The target is PRTRC system protein E from Lentihominibacter, or possibly one domain of it.

Target sequence: MKKEFTHYGQKVLLAGNRSRYEMILEKNNVEYIPLPILSKTYRVVKYNNKYAVILTKEAEDDLESVIVTEALPDDLNIDALIVDVFSQLRGEKPAKMPTKAMAILHDAEKLLQEKQSRTGTPLTGDSYFTEMAGALEIYGGTEYLKTLPHDDIAPDYWDQLMAAKPAAFVMPLSPQPDNAPQPLGQQPAPASAGNPFPDMSQAESMEALMSFFGSAKKED

Starting binder sequence: PSKEKRREIRDSVLEYGFYDSVEIESKRGKGMWDFDLDGDNVNIFVFSGDNFVSEFQISLDFLLELLQ

A model of the two together, with the target as the first chain:
Amino acid sequence: MKKEFTHYGQKVLLAGNRSRYEMILEKNNVEYIPLPILSKTYRVVKYNNKYAVILTKEAEDDLESVIVTEALPDDLNIDALIVDVFSQLRGEKPAKMPTKAMAILHDAEKLLQEKQSRTGTPLTGDSYFTEMAGALEIYGGTEYLKTLPHDDIAPDYWDQLMAAKPAAFVMPLSPQPDNAPQPLGQQPAPASAGNPFPDMSQAESMEALMSFFGSAKKED
Amino acid sequence: PSKEKRREIRDSVLEYGFYDSVEIESKRGKGMWDFDLDGDNVNIFVFSGDNFVSEFQISLDFLLELLQ
């Protein structure tokens, strides 16, 4: 399976076994990073100077995978990272870097979707653009967006957004119960408890490592 | 392992600090070994299936010599 991918010009690694990675994290008492917006599809950790996006077992791809990167995407757009990696795994080209205006639109849309989820109030017709313009106030508003390149934004969409009167944006304070943080900092069970293989000695481990690489290097 | 596999492990550990799922046979059977960069050292986590077996550490320089 291909393991290395590119997201917005940065290389990332797709690790193929979430369960083993989580055991490593649990053994080292690593905690999830608090996220501004709770997700049902992933959790994030920082461990040994890298970030890992841990896909939940409820993700549709059923790969139970971990995406490892030195830096999280700007603006915490982890959904785009996940989509891009699995799209490339299916043979698609890496996603092109969006304009800054498009990136801001994605961030504002995530906030608007979160608000809709909490209030249960669907957007219809013209309320979408007024609500979207309102959410954009957090990022400098439509006046700031006008100063930015926006070649990747459809002209009809842009014109409607620029003409909209911003609605006041208020995020309800009601918590979402379905994304409760799950601690990874529990005390690890002893490595040998219930282990079908007794602990390997350091010498035994070193011998296996040297034999594995040495024999392949010296093949006839 | 092939020269391509050695390069893949080397590049991943140097660039991302991690490489998972190297199948290595020992006297105790086949295991899955995960490599995790920790400063100038590499932590190696050994699994039998999904069961943690052991952990040990080598220097990065030593690992790079093995991957030549």

All structures and binding effects described here are inferred by computation, not observed in experiments.

The first round makes L67→K in the binder's second helix, where leucine rests against target F213. The variant is predicted to bind more weakly than the starting design, which remains the incumbent. No reliable complex emerges; a charged side chain probably suits this aromatic surface poorly.

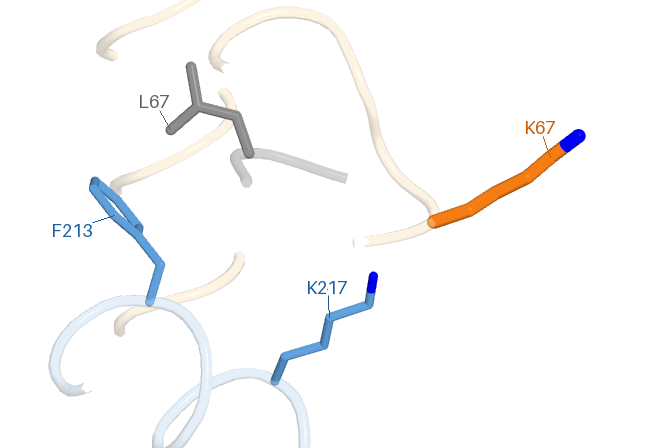
L67→K, laid onto the earlier pose near target F213 and K217, with the old side chain gray, the new one orange and target residues blue. Each close-up shows one of several predicted models, with close polar atoms joined by dashes; the discussion ignores those that don't recur across predictions.

Round 2 tries S21→K, replacing a first-strand serine that hydrogen-bonds to target R20. It underperforms in silico, and its placement is uncertain. Lysine may bring unwelcome bulk and positive charge beside the arginine.

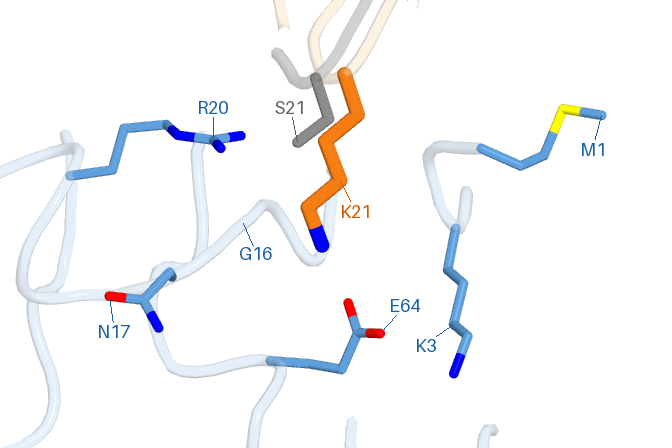
S21→K near target K3, N17 and R20.

In round 3, Y16→N replaces a first-helix ring that lies against target E4, K11, V12 and L13. The variant is expected to be a weaker binder. Its binding mode is unresolved, but asparagine is presumably too small to cover that patch.

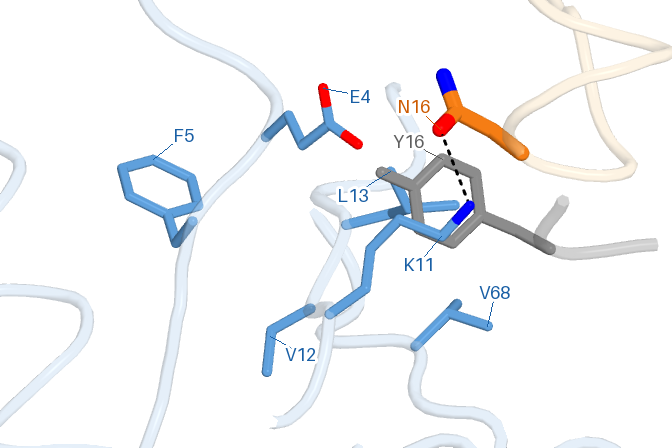
Y16→N with target E4, K11, V12 and L13.

Round 4 makes P1→N at the binder's amino terminus, where proline contacts target F212, F213 and A216. The mutation is expected to reduce affinity. The model gives no dependable arrangement, though a polar amide is a plausible mismatch for these nonpolar neighbors.

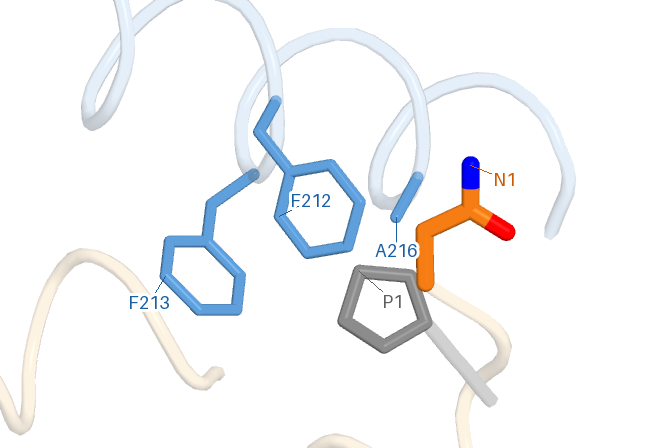
P1→N beside target F212, F213 and A216.

Round 5 introduces F35→K in the second strand, where phenylalanine meets target L209. The variant is predicted to bind far more weakly and cannot be placed with confidence. Putting a charge in a hydrophobic contact is the likely cost.

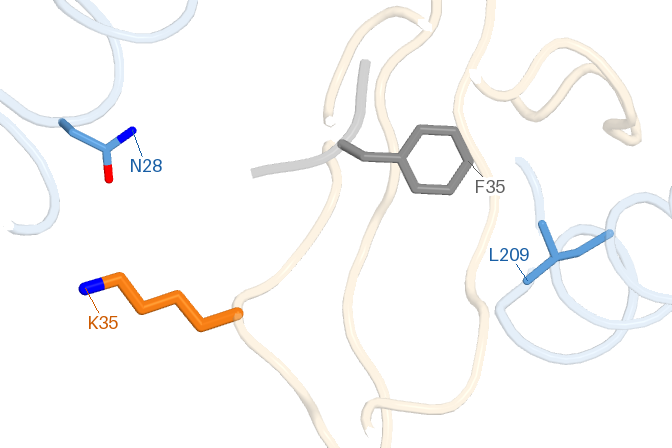
F35→K, laid onto the earlier pose near target N28 and L209.

Round 6 revisits the serine bonded to target R20 with S21→T. This underperforms in silico, leaving the complex uncertain. Threonine keeps a hydroxyl, so the trouble may be its extra methyl group, in keeping with a site that has little spare room.

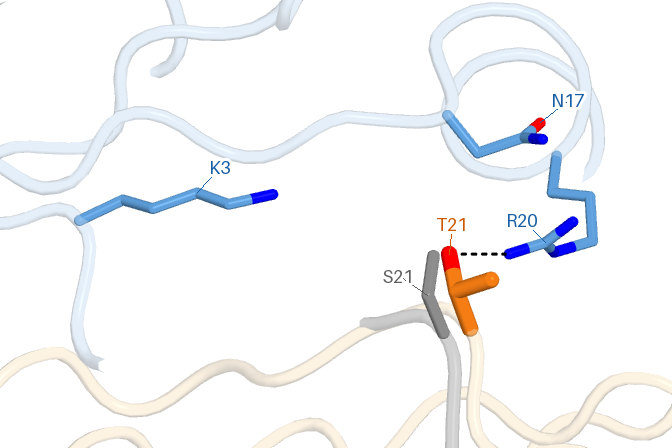
S21→T near target K3, N17 and R20.

Round 7 makes F18→Y in the first strand, where the ring touches target L13, A15, Y21 and K50. The variant is expected to be a stronger binder and becomes the incumbent. Of those partners, tyrosine keeps only Y21. Nearby, binder Y19 now contacts target K2, and binder D20 trades a salt bridge with target K3 for one with K2, adding a backbone hydrogen bond there. The benefit may lie in this repositioning, since the hydroxyl has no evident partner.

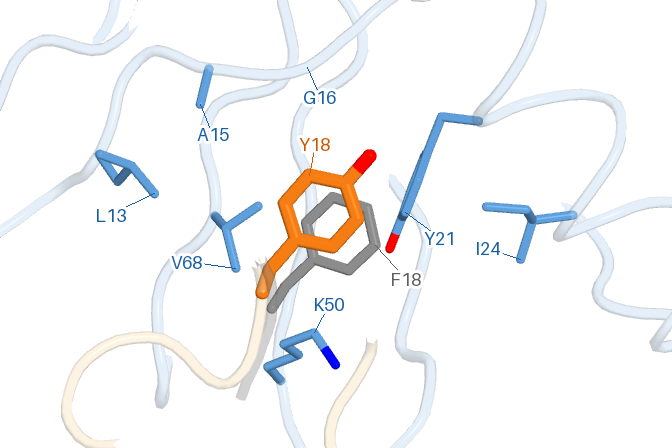
F18→Y among target L13, A15, Y21 and K50.

Round 8 combines D34→E/F47→H. The second-strand aspartate forms a salt bridge with target R20, while the third-strand phenylalanine lies against target R20, M23 and I24. The pair is expected to reduce affinity sharply, and no trustworthy complex results. A longer acid could misalign the bridge and histidine could fit the nonpolar patch badly, but their effects cannot be separated.

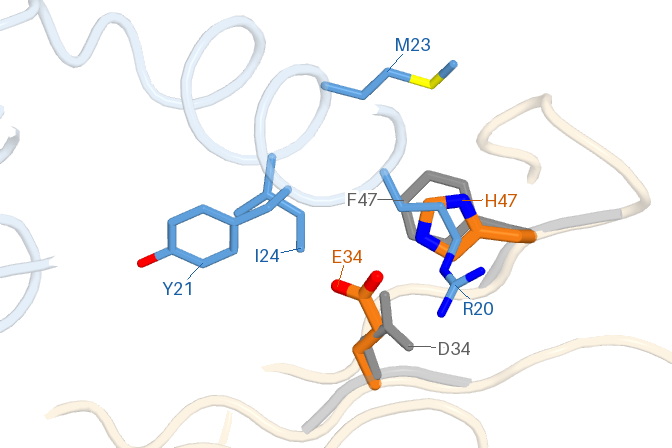
D34→E/F47→H, laid onto the earlier pose near target R20, Y21, M23 and I24.

Round 9 pairs P1→I/L66→E. The proline touches target F212 and F213, and the second-helix leucine touches target L209 and F213. The variant is predicted to bind more weakly. Isoleucine retains both partners, while glutamate meets M210 and F213. Binder R6 and I9 stop packing against F213, and binder D36 loses its salt bridge to target K50. An acid on this greasy surface is suspect, although neither mutation is tested alone.

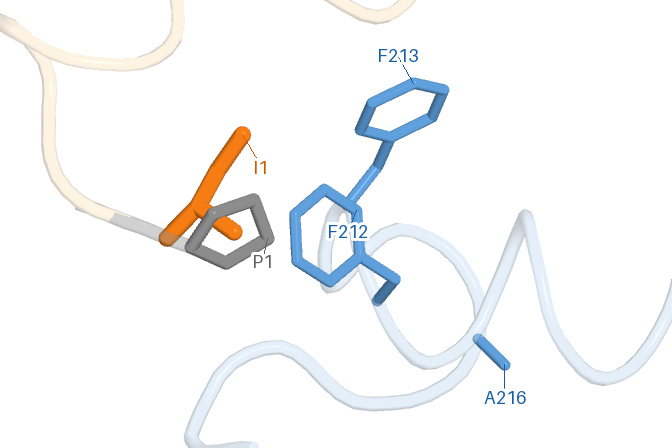
P1→I, from P1→I/L66→E, with target F212, F213 and A216.

Round 10 tries L37→D at a second-strand position that only grazes target N48 and K50. It underperforms by a wide margin in silico, with no convincing placement. Such faint contacts do not explain the result.

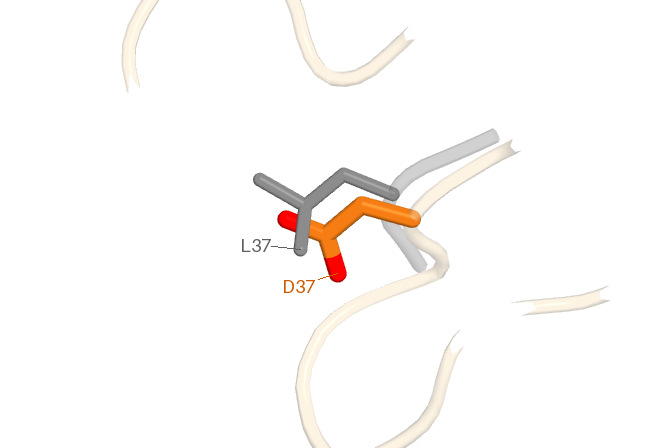
L37→D, with no target residue close enough to be drawn.

In round 11 the mutations are D36→N/F56→M. The second-strand aspartate hydrogen-bonds to target N48 and pairs with K50; the fourth-strand phenylalanine rests on target S205. The variant is expected to be a much weaker binder, and its position is unresolved. Loss of the charge, the ring or both could be responsible.

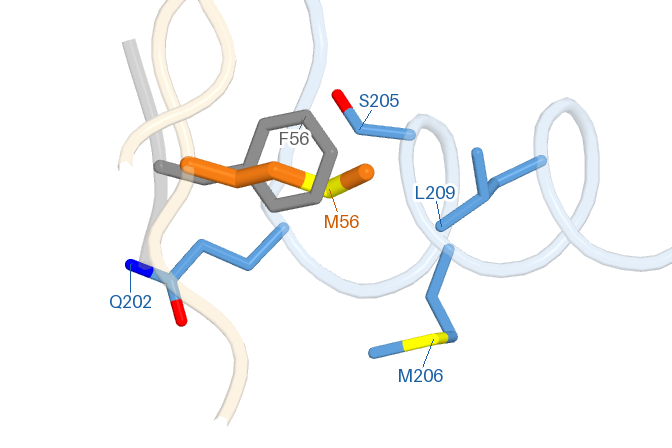
F56→M, from D36→N/F56→M, near target Q202, S205, M206 and L209.

Round 12 puts S21→W in place of the serine bonded to target R20. The variant is predicted to bind far more weakly, again without a reliable complex. All three larger replacements fare worse, the bulkiest most of all, which suggests that this site needs serine's compact hydroxyl.

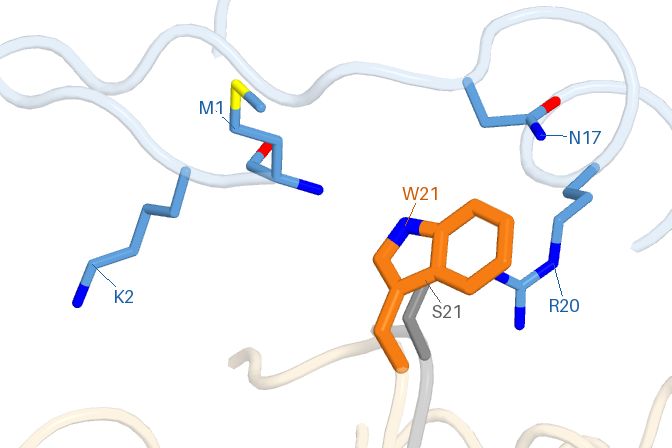
S21→W near target K2, N17 and R20.

Round 13 makes F45→Y in the third strand, whose ring contacts target I24. The mutation is expected to enhance affinity and joins Y18 in the new incumbent. Tyrosine preserves the I24 contact and adds hydrogen bonds to target N28 and Y47. It probably suits a spot where nonpolar surface borders polar groups.

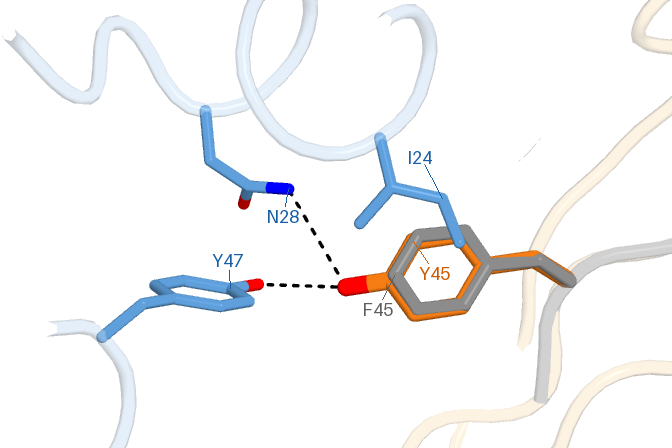
F45→Y with target I24, N28 and Y47.

Round 14 tests Y18→L/F56→T, replacing one ring that touches target Y21 and another that touches target Q202 and S205. The pair underperforms badly in silico. Leucine contacts target K2 and L13 instead, and threonine scarcely reaches Q202 and S205. Binder Y45 also loses its bond to target N28, and binder E55 its salt bridge to target K27. Reduced aromatic coverage is a plausible cause, though neither mutation can be singled out.

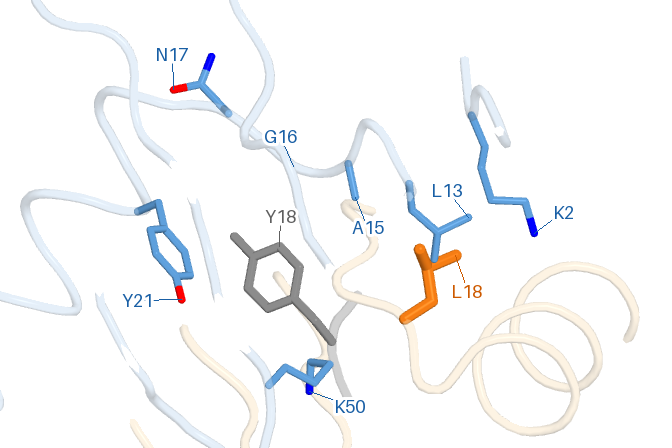
Y18→L, from Y18→L/F56→T, near target K2, L13 and Y21.

Round 15 applies Y19→F to the first-strand tyrosine lying against target K2. The variant is expected to be a weaker binder. Phenylalanine makes no lasting contact with the target, suggesting that the hydroxyl helps hold the ring in this polar setting.

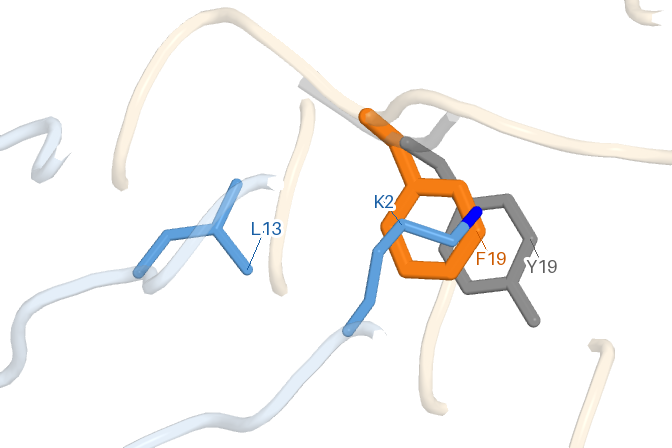
Y19→F near target K2 and L13.

Round 16 combines W33→Y/L37→D in the second strand. Tryptophan lies against target M200, S205, A208 and L209, while leucine just brushes target N48 and K50. The variant outperforms in silico and becomes the incumbent, carrying both mutations. Y33 contacts S205 and L209 and hydrogen-bonds to the S205 backbone, whereas D37 stays peripheral. Binder S54 gains a hydrogen bond to S205 and binder I24 reaches L209, although contacts with target F197 disappear. The smaller ring may let this target helix sit better. Since L37→D alone fared poorly, Y33 is the likelier contributor, but it is never isolated and the background now includes Y45.

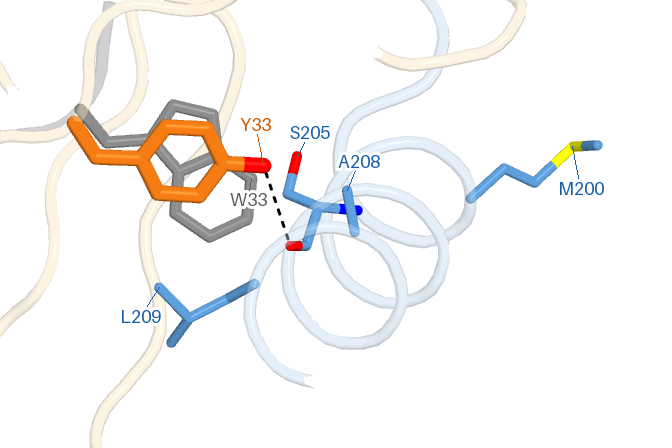
W33→Y, from W33→Y/L37→D, with target M200, S205, A208 and L209.

Round 17 makes G17→D/D37→L. The loop glycine forms a backbone hydrogen bond with target K50, and the aspartate lightly touches target N48 and K50. The pair is expected to reduce affinity greatly, and the complex is uncertain. Leucine at 37 served in earlier incumbents, so distortion of the glycine loop seems the likelier cause, though this is unproven.

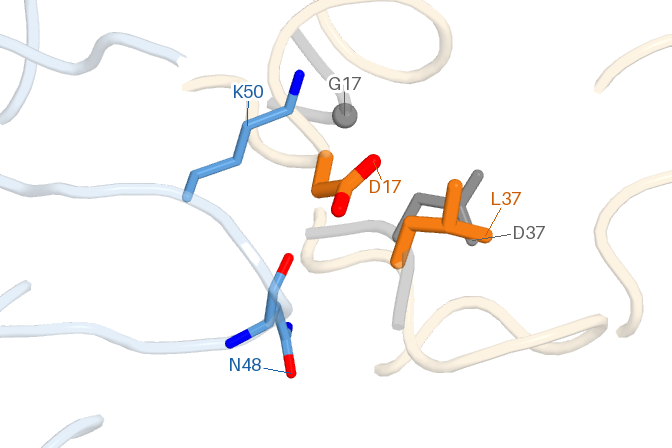
G17→D/D37→L near target N48 and K50.

Round 18 tries F47→W, enlarging the ring against target R20, M23 and I24. The variant is predicted to bind more weakly. Tryptophan keeps those partners, but the hydrogen bonds from binder G17 to target K50 and from binder Y45 to target Y47 vanish. Its bulk may shift the binder enough to disturb them.

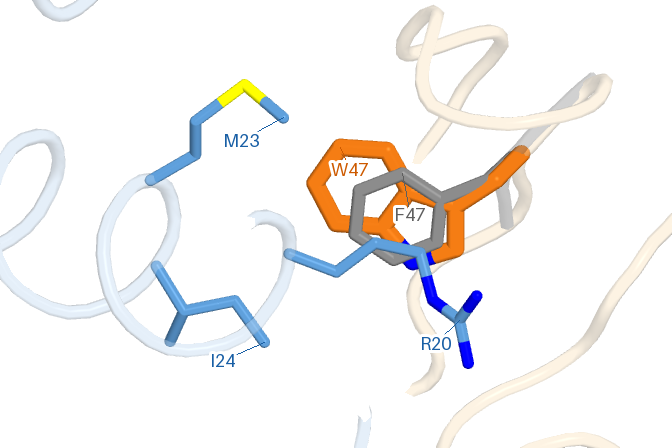
F47→W with target R20, M23 and I24.

The best design overall is the incumbent from round 16, carrying F18→Y/W33→Y/L37→D/F45→Y. It is predicted to bind far more tightly than the starting design, with a confidently modelled interface.

Final binder sequence: PSKEKRREIRDSVLEYGYYDSVEIESKRGKGMYDFDDDGDNVNIYVFSGDNFVSEFQISLDFLLELLQ

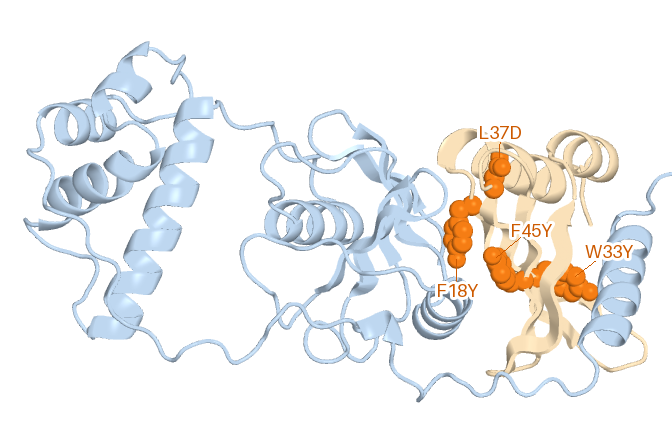
The whole final complex, with the target pale blue, the binder pale orange and side chains that differ from the start shown as orange spheres.

The predictions favor nonpolar coverage of target L209, M210, F212 and F213, supplied by binder P1, I9, V22, I24, F35, F62, L66 and L67. Aromatic rings are preferred at binder Y16, against target K11 to L13, at F47, against target R20, M23 and I24, and probably at F56, against target Q202 and S205. Tyrosine is favored where rings meet polar groups: binder Y18 and Y19 near target Y21 and K2, Y45 bonding to target Y47 and, less certainly, Y33 bonding to the target S205 backbone.

The models also support keeping binder D20, D34 and D36 opposite target K2, R20 and K50, a small serine at binder position 21 and probably glycine at 17. They disfavor charges on the hydrophobic face, larger side chains at binder position 21, tryptophan at 47 and loss of the rings that cover the target's surface.